Interviewer: What is the target, and where does the binder sit?

Designer: It is a DUF2188 domain-containing protein from Actinomycetes. An antibody Fv is modelled against a helix, a neighbouring strand and a loop. The structures and all changes in binding are predictions, not measurements.

Interviewer: The target sequence is: MAKGDIETYNEDGQWKNRPEGNQRASTVHDTKAEAEATGRQMASERDVEHVIKKQDGTISEKNTYPRSRDPRQIKG

The starting Fv, numbered sequentially along each chain, is: VH: QVQLVQSGAEVKKPGSSVKVSCKASGYHFTNKAMSWVRQAPGQGLEWIGGIYPGFDLTNYNAKFQGRVTITVDKSTTTAYMELSSLRSEDTAVYFCARMTLRDGGLTMDVWGQGTTVTVSS VL: DIQMTQSPSSLSASVGDRVTITCKASQSINDNLAWYQQKPGKAPKFLIYAASSLASGVPDRFSGSGSGTDFTLTISSLQPEDFATYFCQQTLFYPPTFGQGTKLEIK

Computed backbone of the complex, before any changes:
Amino acid sequence: MAKGDIETYNEDGQWKNRPEGNQRASTVHDTKAEAEATGRQMASERDVEHVIKKQDGTISEKNTYPRSRDPRQIKG
Amino acid sequence: QVQLVQSGAEVKKPGSSVKVSCKASGYHFTNKAMSWVRQAPGQGLEWIGGIYPGFDLTNYNAKFQGRVTITVDKSTTTAYMELSSLRSEDTAVYFCARMTLRDGGLTMDVWGQGTTVTVSS
Amino acid sequence: DIQMTQSPSSLSASVGDRVTITCKASQSINDNLAWYQQKPGKAPKFLIYAASSLASGVPDRFSGSGSGTDFTLTISSLQPEDFATYFCQQTLFYPPTFGQGTKLEIK
Repeated sequence: MAKGDIETYNEDGQWKNRPEGNQRASTVHDTKAEAEATGRQMASERDVEHVIKKQDGTISEKNTYPRSRDPRQIKG
Repeated sequence: QVQLVQSGAEVKKPGSSVKVSCKASGYHFTNKAMSWVRQAPGQGLEWIGGIYPGFDLTNYNAKFQGRVTITVDKSTTTAYMELSSLRSEDTAVYFCARMTLRDGGLTMDVWGQGTTVTVSS
Repeated sequence: DIQMTQSPSSLSASVGDRVTITCKASQSINDNLAWYQQKPGKAPKFLIYAASSLASGVPDRFSGSGSGTDFTLTISSLQPEDFATYFCQQTLFYPPTFGQGTKLEIK
């Protein structure tokens, strides 16, 4: 997970969103679904990836929102 | 120049509905959330609800759940808030506000000019 | 819902004065606090986010401080255009909630 990517995670029974590198949450939610929706919006606004973690801290899902026009070519 | 331009003042009878529009310009409409906030005369600000236009996903203050519907028309970059079963205590100025999740959480960085809704018999 | 309580409800001050407005949250919100300025008949104007960060274009006579539950907005040298109502808002939880406002009037 790169610095600035948005992490959706559970802490003490609450679902939270945080940019990677920050210690404290930017938003807090009662449900995973609400946290994931908000985290998706945060990542989209920042043009970064959205990483969703399980309660045990392992990655459940990693979503790449459109980085416009990644020009990488097949290596030749 | 980000702008939010709202529809004009409304006078309504109790029990009716009102639909306020908010035309956005100067930014990519689907890149930011849109909120609705009201202010009764001489009172503070109250968040009604919001929408993520890129996902068509709404979130409502429980106080208004069942009476409010927030929608968008992406082709005209316009958000709408409809409040039904109006009562006199719904008399307020209704603002749309662009919500950004970029800095400091749930902040409202650009506001429309407000729409006065008066509910009277 | 998180209750936000501002003090005072109103105050009178003169141009050049230093003024302080406080905001208290009903539970910890860390530094997730915004301030808005509203003039009569106008929409609120975004002033401060993250308790202490100035929004774009805001004069540096405005400052914010605090963390947890207790927050302060300070205007170091009051100007004529600063007479307005000021609102705090917690930005951490849905629904976002606002203080009741502090009306700053000319003495």

Each design builds on and is compared with the incumbent, the best so far. What does light p.Leu92Tyr do?

Designer: Computed binding goes down sharply. In CDR-L3, Leu92 rests against target Thr27 and Val28, and its backbone hydrogen-bonds to that of Val28. Tyrosine leaves no reliable pose, perhaps because its ring is too bulky there.

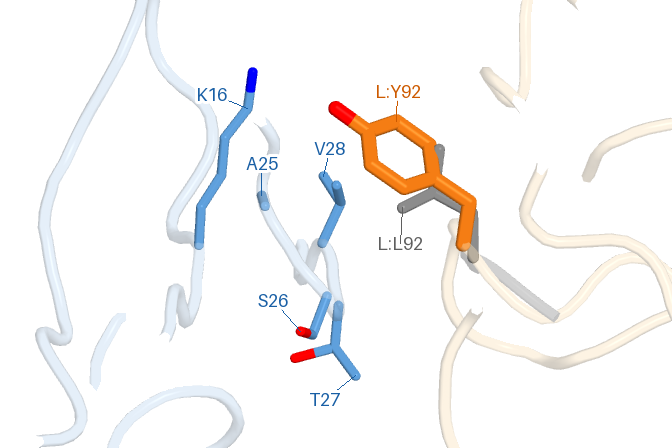
Light p.Leu92Tyr, old side chain gray and new orange, with target Lys16 and Ala25 to Val28 in blue. In every panel, a dashed line is a polar contact in that particular model; the text counts only contacts that most of the models share.

Interviewer: And light p.Thr91Leu?

Designer: It is predicted to bind worse. Thr91 only grazes target Ser26, and the leucine design cannot be placed confidently, so the contacts leave this unexplained.

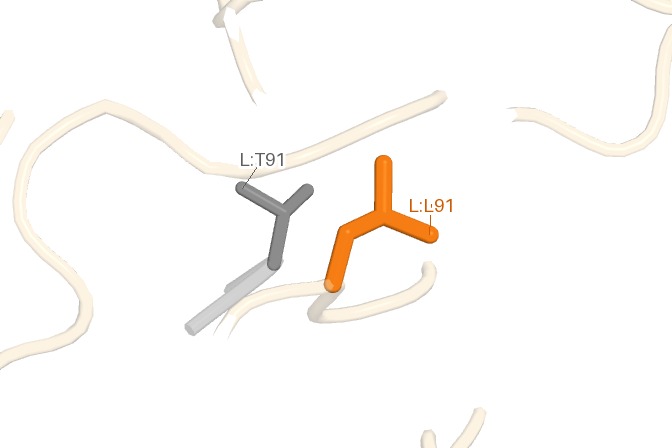
Light p.Thr91Leu, with no target residue near enough to draw.

Interviewer: What about heavy p.Arg102Glu?

Designer: A predicted gain, making it the incumbent. This CDR-H3 residue's backbone hydrogen bond moves from target Arg46 to Glu45, though the two glutamates should repel. Elsewhere, light Tyr94 gains a backbone bond with target Val28, while heavy Asn59 and Thr100 lose hydrogen bonds. No clear cause emerges.

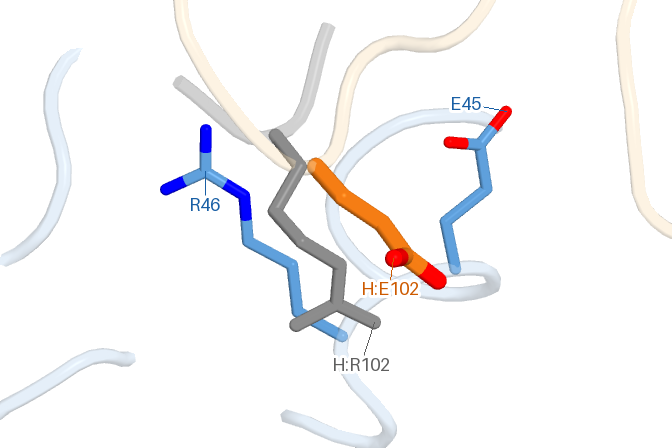
Heavy p.Arg102Glu with target Glu45 and Arg46.

Interviewer: How does heavy p.Asn59Arg fare?

Designer: Predicted binding is weaker. Asn59 lies against target Glu34, and arginine adds hydrogen bonds to target Glu34 and Thr38. But the pose shifts, costing light Tyr94 its backbone bond and heavy Phe55 some packing, which may outweigh the additions.

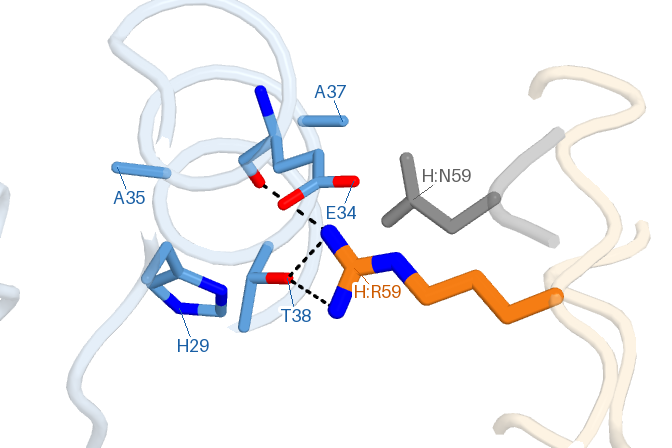
Heavy p.Asn59Arg with target His29, Glu34 and Thr38.

Interviewer: And heavy p.Phe55Thr / light p.Leu92Ile?

Designer: A large predicted loss, with no dependable pose. Heavy Phe55, in CDR-H2, covers target Arg40, Gln41, Ser44 and Tyr65, while light Leu92 meets the strand. Beta-branched replacements may fit poorly, but neither edit can be blamed alone.

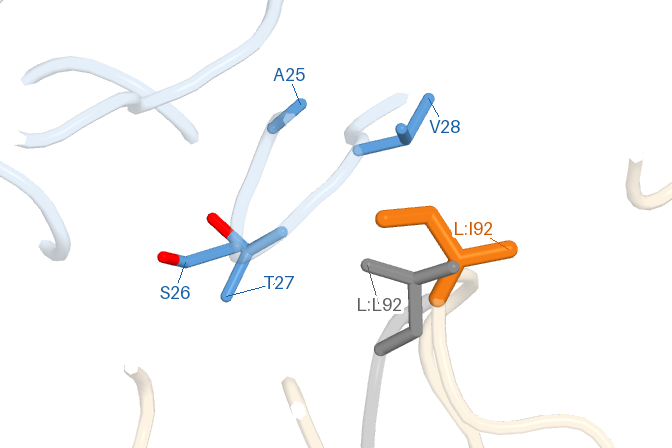
Light p.Leu92Ile with target Ala25 to Val28.

Interviewer: What happens with heavy p.Glu102Pro / light p.Phe93Glu?

Designer: The predicted effect is strongly negative. In the incumbent, heavy Glu102 bonds to target Glu45 and light Phe93 touches target Val28. Proline restricts the backbone and glutamate puts charge beside a nonpolar residue. Either could matter, but the new pose is too uncertain to tell.

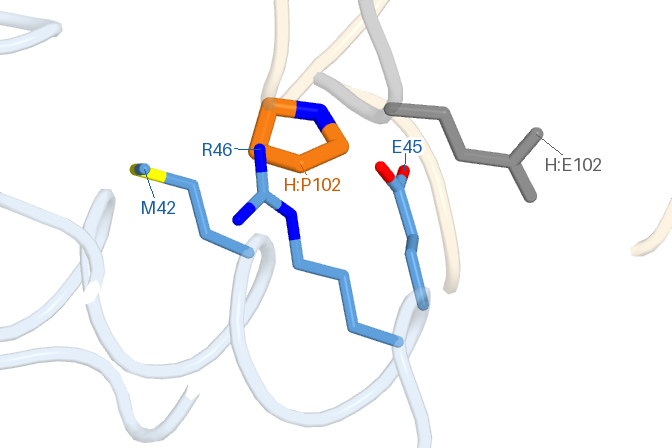
Heavy p.Glu102Pro with target Met42, Glu45 and Arg46.

Interviewer: And heavy p.His28Ser / p.Thr100Val?

Designer: Computed binding is essentially unchanged, so the incumbent stays. Serine gives up the histidine's contacts with target Arg72 and Gln73, suggesting they are dispensable. Valine, like threonine, only brushes target Glu45.

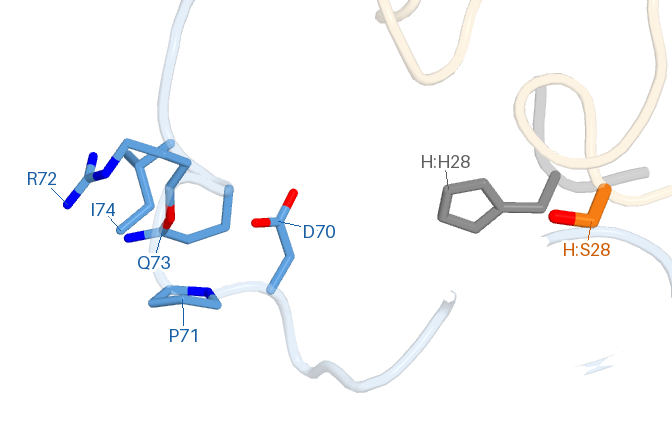
Heavy p.His28Ser with target Asp70 to Ile74.

Interviewer: What does heavy p.Glu102Pro do alone?

Designer: Computed binding goes down. Proline settles against target Glu45 and Arg46, but neighbouring heavy Leu101 loses its backbone hydrogen bonds to both. The rigid ring probably distorts the loop.

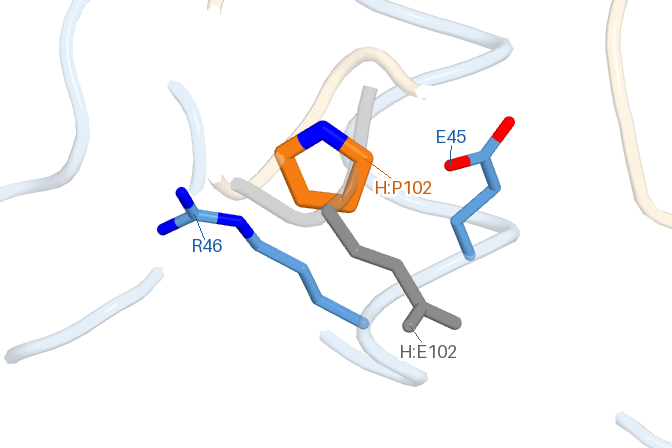
Heavy p.Glu102Pro with target Glu45 and Arg46.

Interviewer: How about heavy p.Phe55Asp / p.Glu102Gly?

Designer: The pair is predicted to bind worse. Aspartate trades broad aromatic packing for a salt bridge with target Arg40. Glycine's backbone bonds to target Ser26 instead of Glu45, and heavy Leu101 leaves target Thr38. The new polar contacts apparently fail to repay the lost packing, though the edits' shares are unknown.

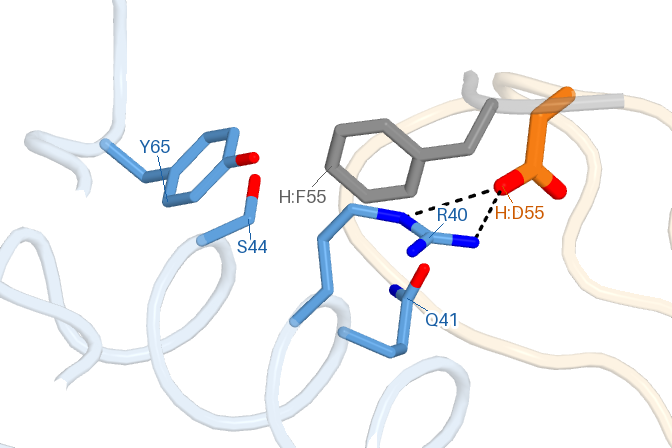
Heavy p.Phe55Asp with target Arg40, Gln41, Ser44 and Tyr65.

Interviewer: And heavy p.Tyr52Arg?

Designer: Predicted binding is far weaker. Tyr52 lies across target Ala37, Thr38 and Gln41 and hydrogen-bonds to Thr38. Arginine yields no trustworthy pose; a flexible, charged chain seems a poor substitute for that ring.

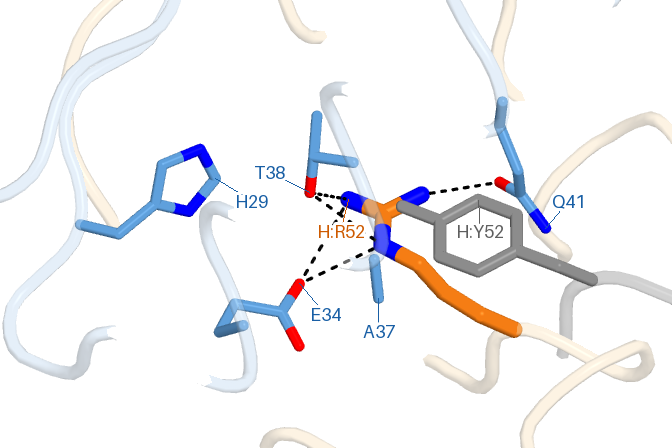
Heavy p.Tyr52Arg with target Glu34, Ala37, Thr38 and Gln41.

Interviewer: What of heavy p.Tyr27Ile / p.Lys32Arg?

Designer: The predicted effect is negative. Isoleucine drops a faint contact with target Ile74, and arginine, though still positive, loses the lysine's salt bridge to target Glu45. The pose moves, and heavy Tyr52 loses its hydrogen bond. The lost bridge is a plausible cause, but is not isolated.

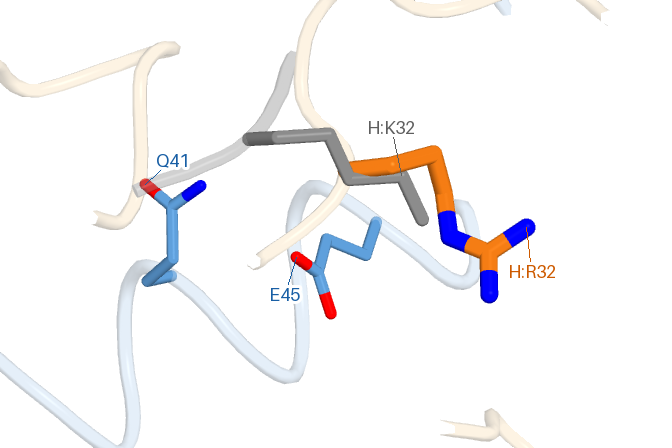
Heavy p.Lys32Arg with target Gln41 and Glu45.

Interviewer: And heavy p.Tyr52Ala?

Designer: That brings a predicted loss. Alanine still touches target Gln41 but reaches neither Ala37 nor Thr38. Together with the arginine design, this suggests the helix favors tyrosine's flat ring and hydroxyl.

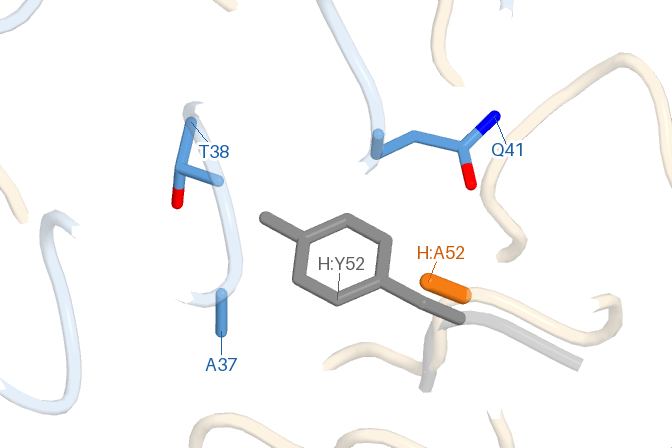
Heavy p.Tyr52Ala with target Ala37, Thr38 and Gln41.

Interviewer: How does heavy p.Tyr27Trp / light p.Phe93Leu do?

Designer: Computed binding goes down. Tryptophan finds no lasting contact, where tyrosine skims target Ile74. Leucine scarcely reaches target Val28, and light Tyr94 loses its backbone bond there. A looser hold on the strand may be responsible, though either edit could contribute.

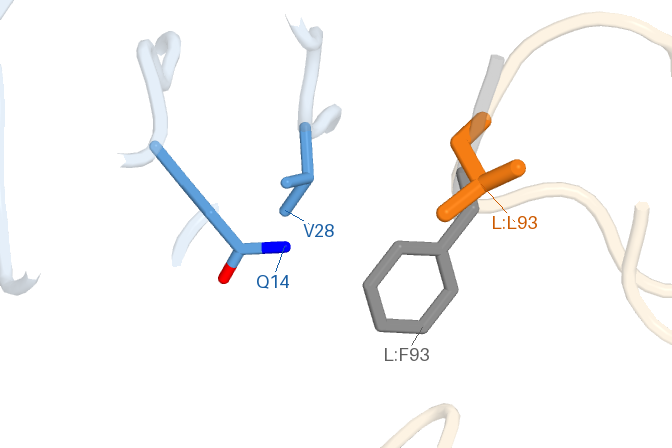
Light p.Phe93Leu with target Gln14 and Val28.

Interviewer: And heavy p.Glu102Arg / light p.Phe93Gln?

Designer: Predicted binding is stronger, and both edits enter the incumbent. Arginine removes the like-charge pairing with target Glu45 and hydrogen-bonds to target Glu45 and Arg46. Glutamine keeps the contact with target Val28. Since heavy Arg102 restores the starting residue, light Gln93 alone separates this design from the start and accounts for its advantage over that design, although its contact does not show why.

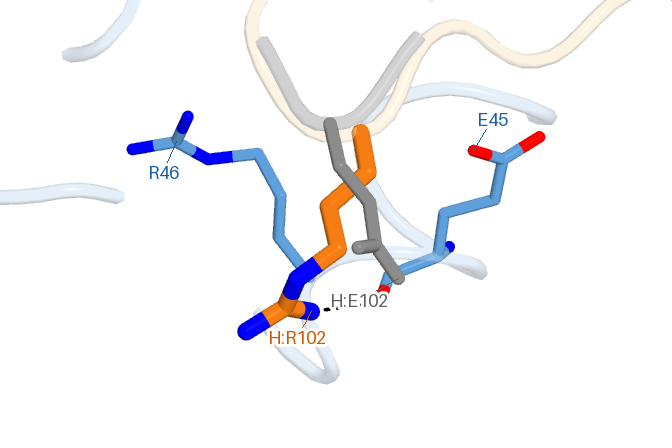
Heavy p.Glu102Arg with target Glu45 and Arg46.

Interviewer: What about heavy p.Ala33Leu / light p.Leu92Gln?

Designer: It is predicted to bind much worse, and no convincing pose forms. Heavy Ala33 bonds through its backbone to target Gln41, where leucine might crowd the helix. Glutamine makes the light chain's contact with target Thr27 and Val28 polar. The effects cannot be separated.

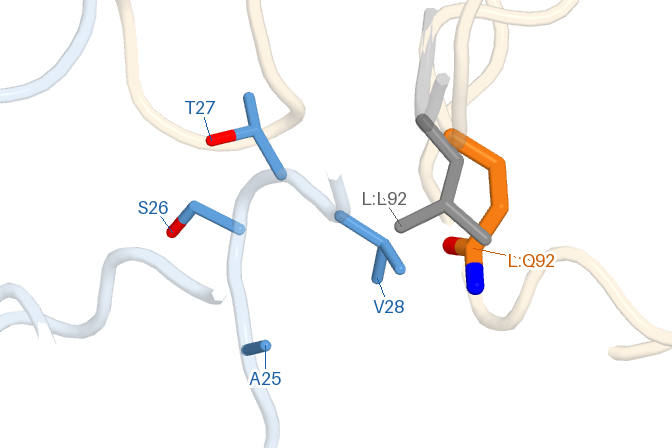
Light p.Leu92Gln, laid onto the earlier design's pose, with target Ala25 to Val28.

Interviewer: And heavy p.Arg102Ser?

Designer: The result is a predicted loss. Serine keeps the backbone bond to target Arg46 but loses arginine's packing and hydrogen bonds with target Glu45, possibly for lack of reach.

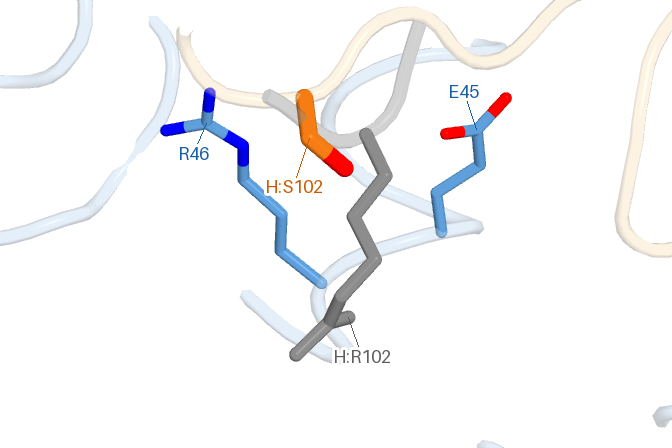
Heavy p.Arg102Ser with target Glu45 and Arg46.

Interviewer: What does heavy p.Asp103Gly do?

Designer: Computed binding goes up, and this becomes the incumbent. Both residues make only glancing contact with target Arg46, while light Asn30 gains a hydrogen bond to target Arg24. Glycine may let the loop relax, but the local contacts do not explain the gain.

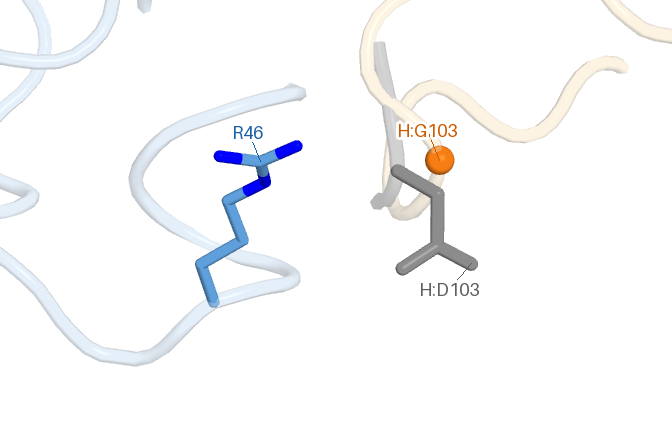
Heavy p.Asp103Gly with target Arg46.

Interviewer: Which design ranks highest overall?

Designer: The one carrying heavy p.Asp103Gly / light p.Phe93Gln, which is predicted to bind far better than the start, with a confidently modelled interface. Its sequence is: VH: QVQLVQSGAEVKKPGSSVKVSCKASGYHFTNKAMSWVRQAPGQGLEWIGGIYPGFDLTNYNAKFQGRVTITVDKSTTTAYMELSSLRSEDTAVYFCARMTLRGGGLTMDVWGQGTTVTVSS VL: DIQMTQSPSSLSASVGDRVTITCKASQSINDNLAWYQQKPGKAPKFLIYAASSLASGVPDRFSGSGSGTDFTLTISSLQPEDFATYFCQQTLQYPPTFGQGTKLEIK

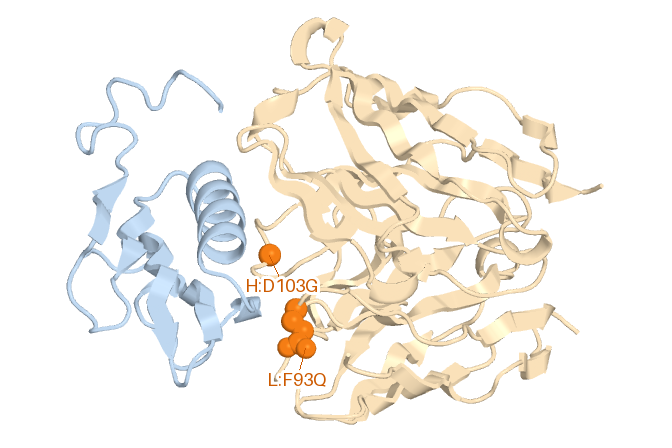
The final complex, target pale blue and binder pale orange, with the changes at heavy 103 and light 93 as orange spheres.

Interviewer: So what does this target want from a binder?

Designer: Along the target helix, the predictions favor aromatic rings at heavy 52 and 55, with heavy Leu101 against target Thr38, Gln41 and Met42. Near target Glu45 and Arg46, they favor a salt bridge from heavy Lys32 and backbone hydrogen bonds from CDR-H3. Heavy 102 does best with a long side chain, arginine or glutamate, and heavy 103 prefers glycine to aspartate. On the target strand, they favor leucine at light 92 and glutamine at light 93, with light Tyr94 against target His29 and Glu34.

They disfavor enlarging light 91, light 92 or heavy 59, putting proline or serine at heavy 102, and trading the helix-facing rings for small or charged side chains.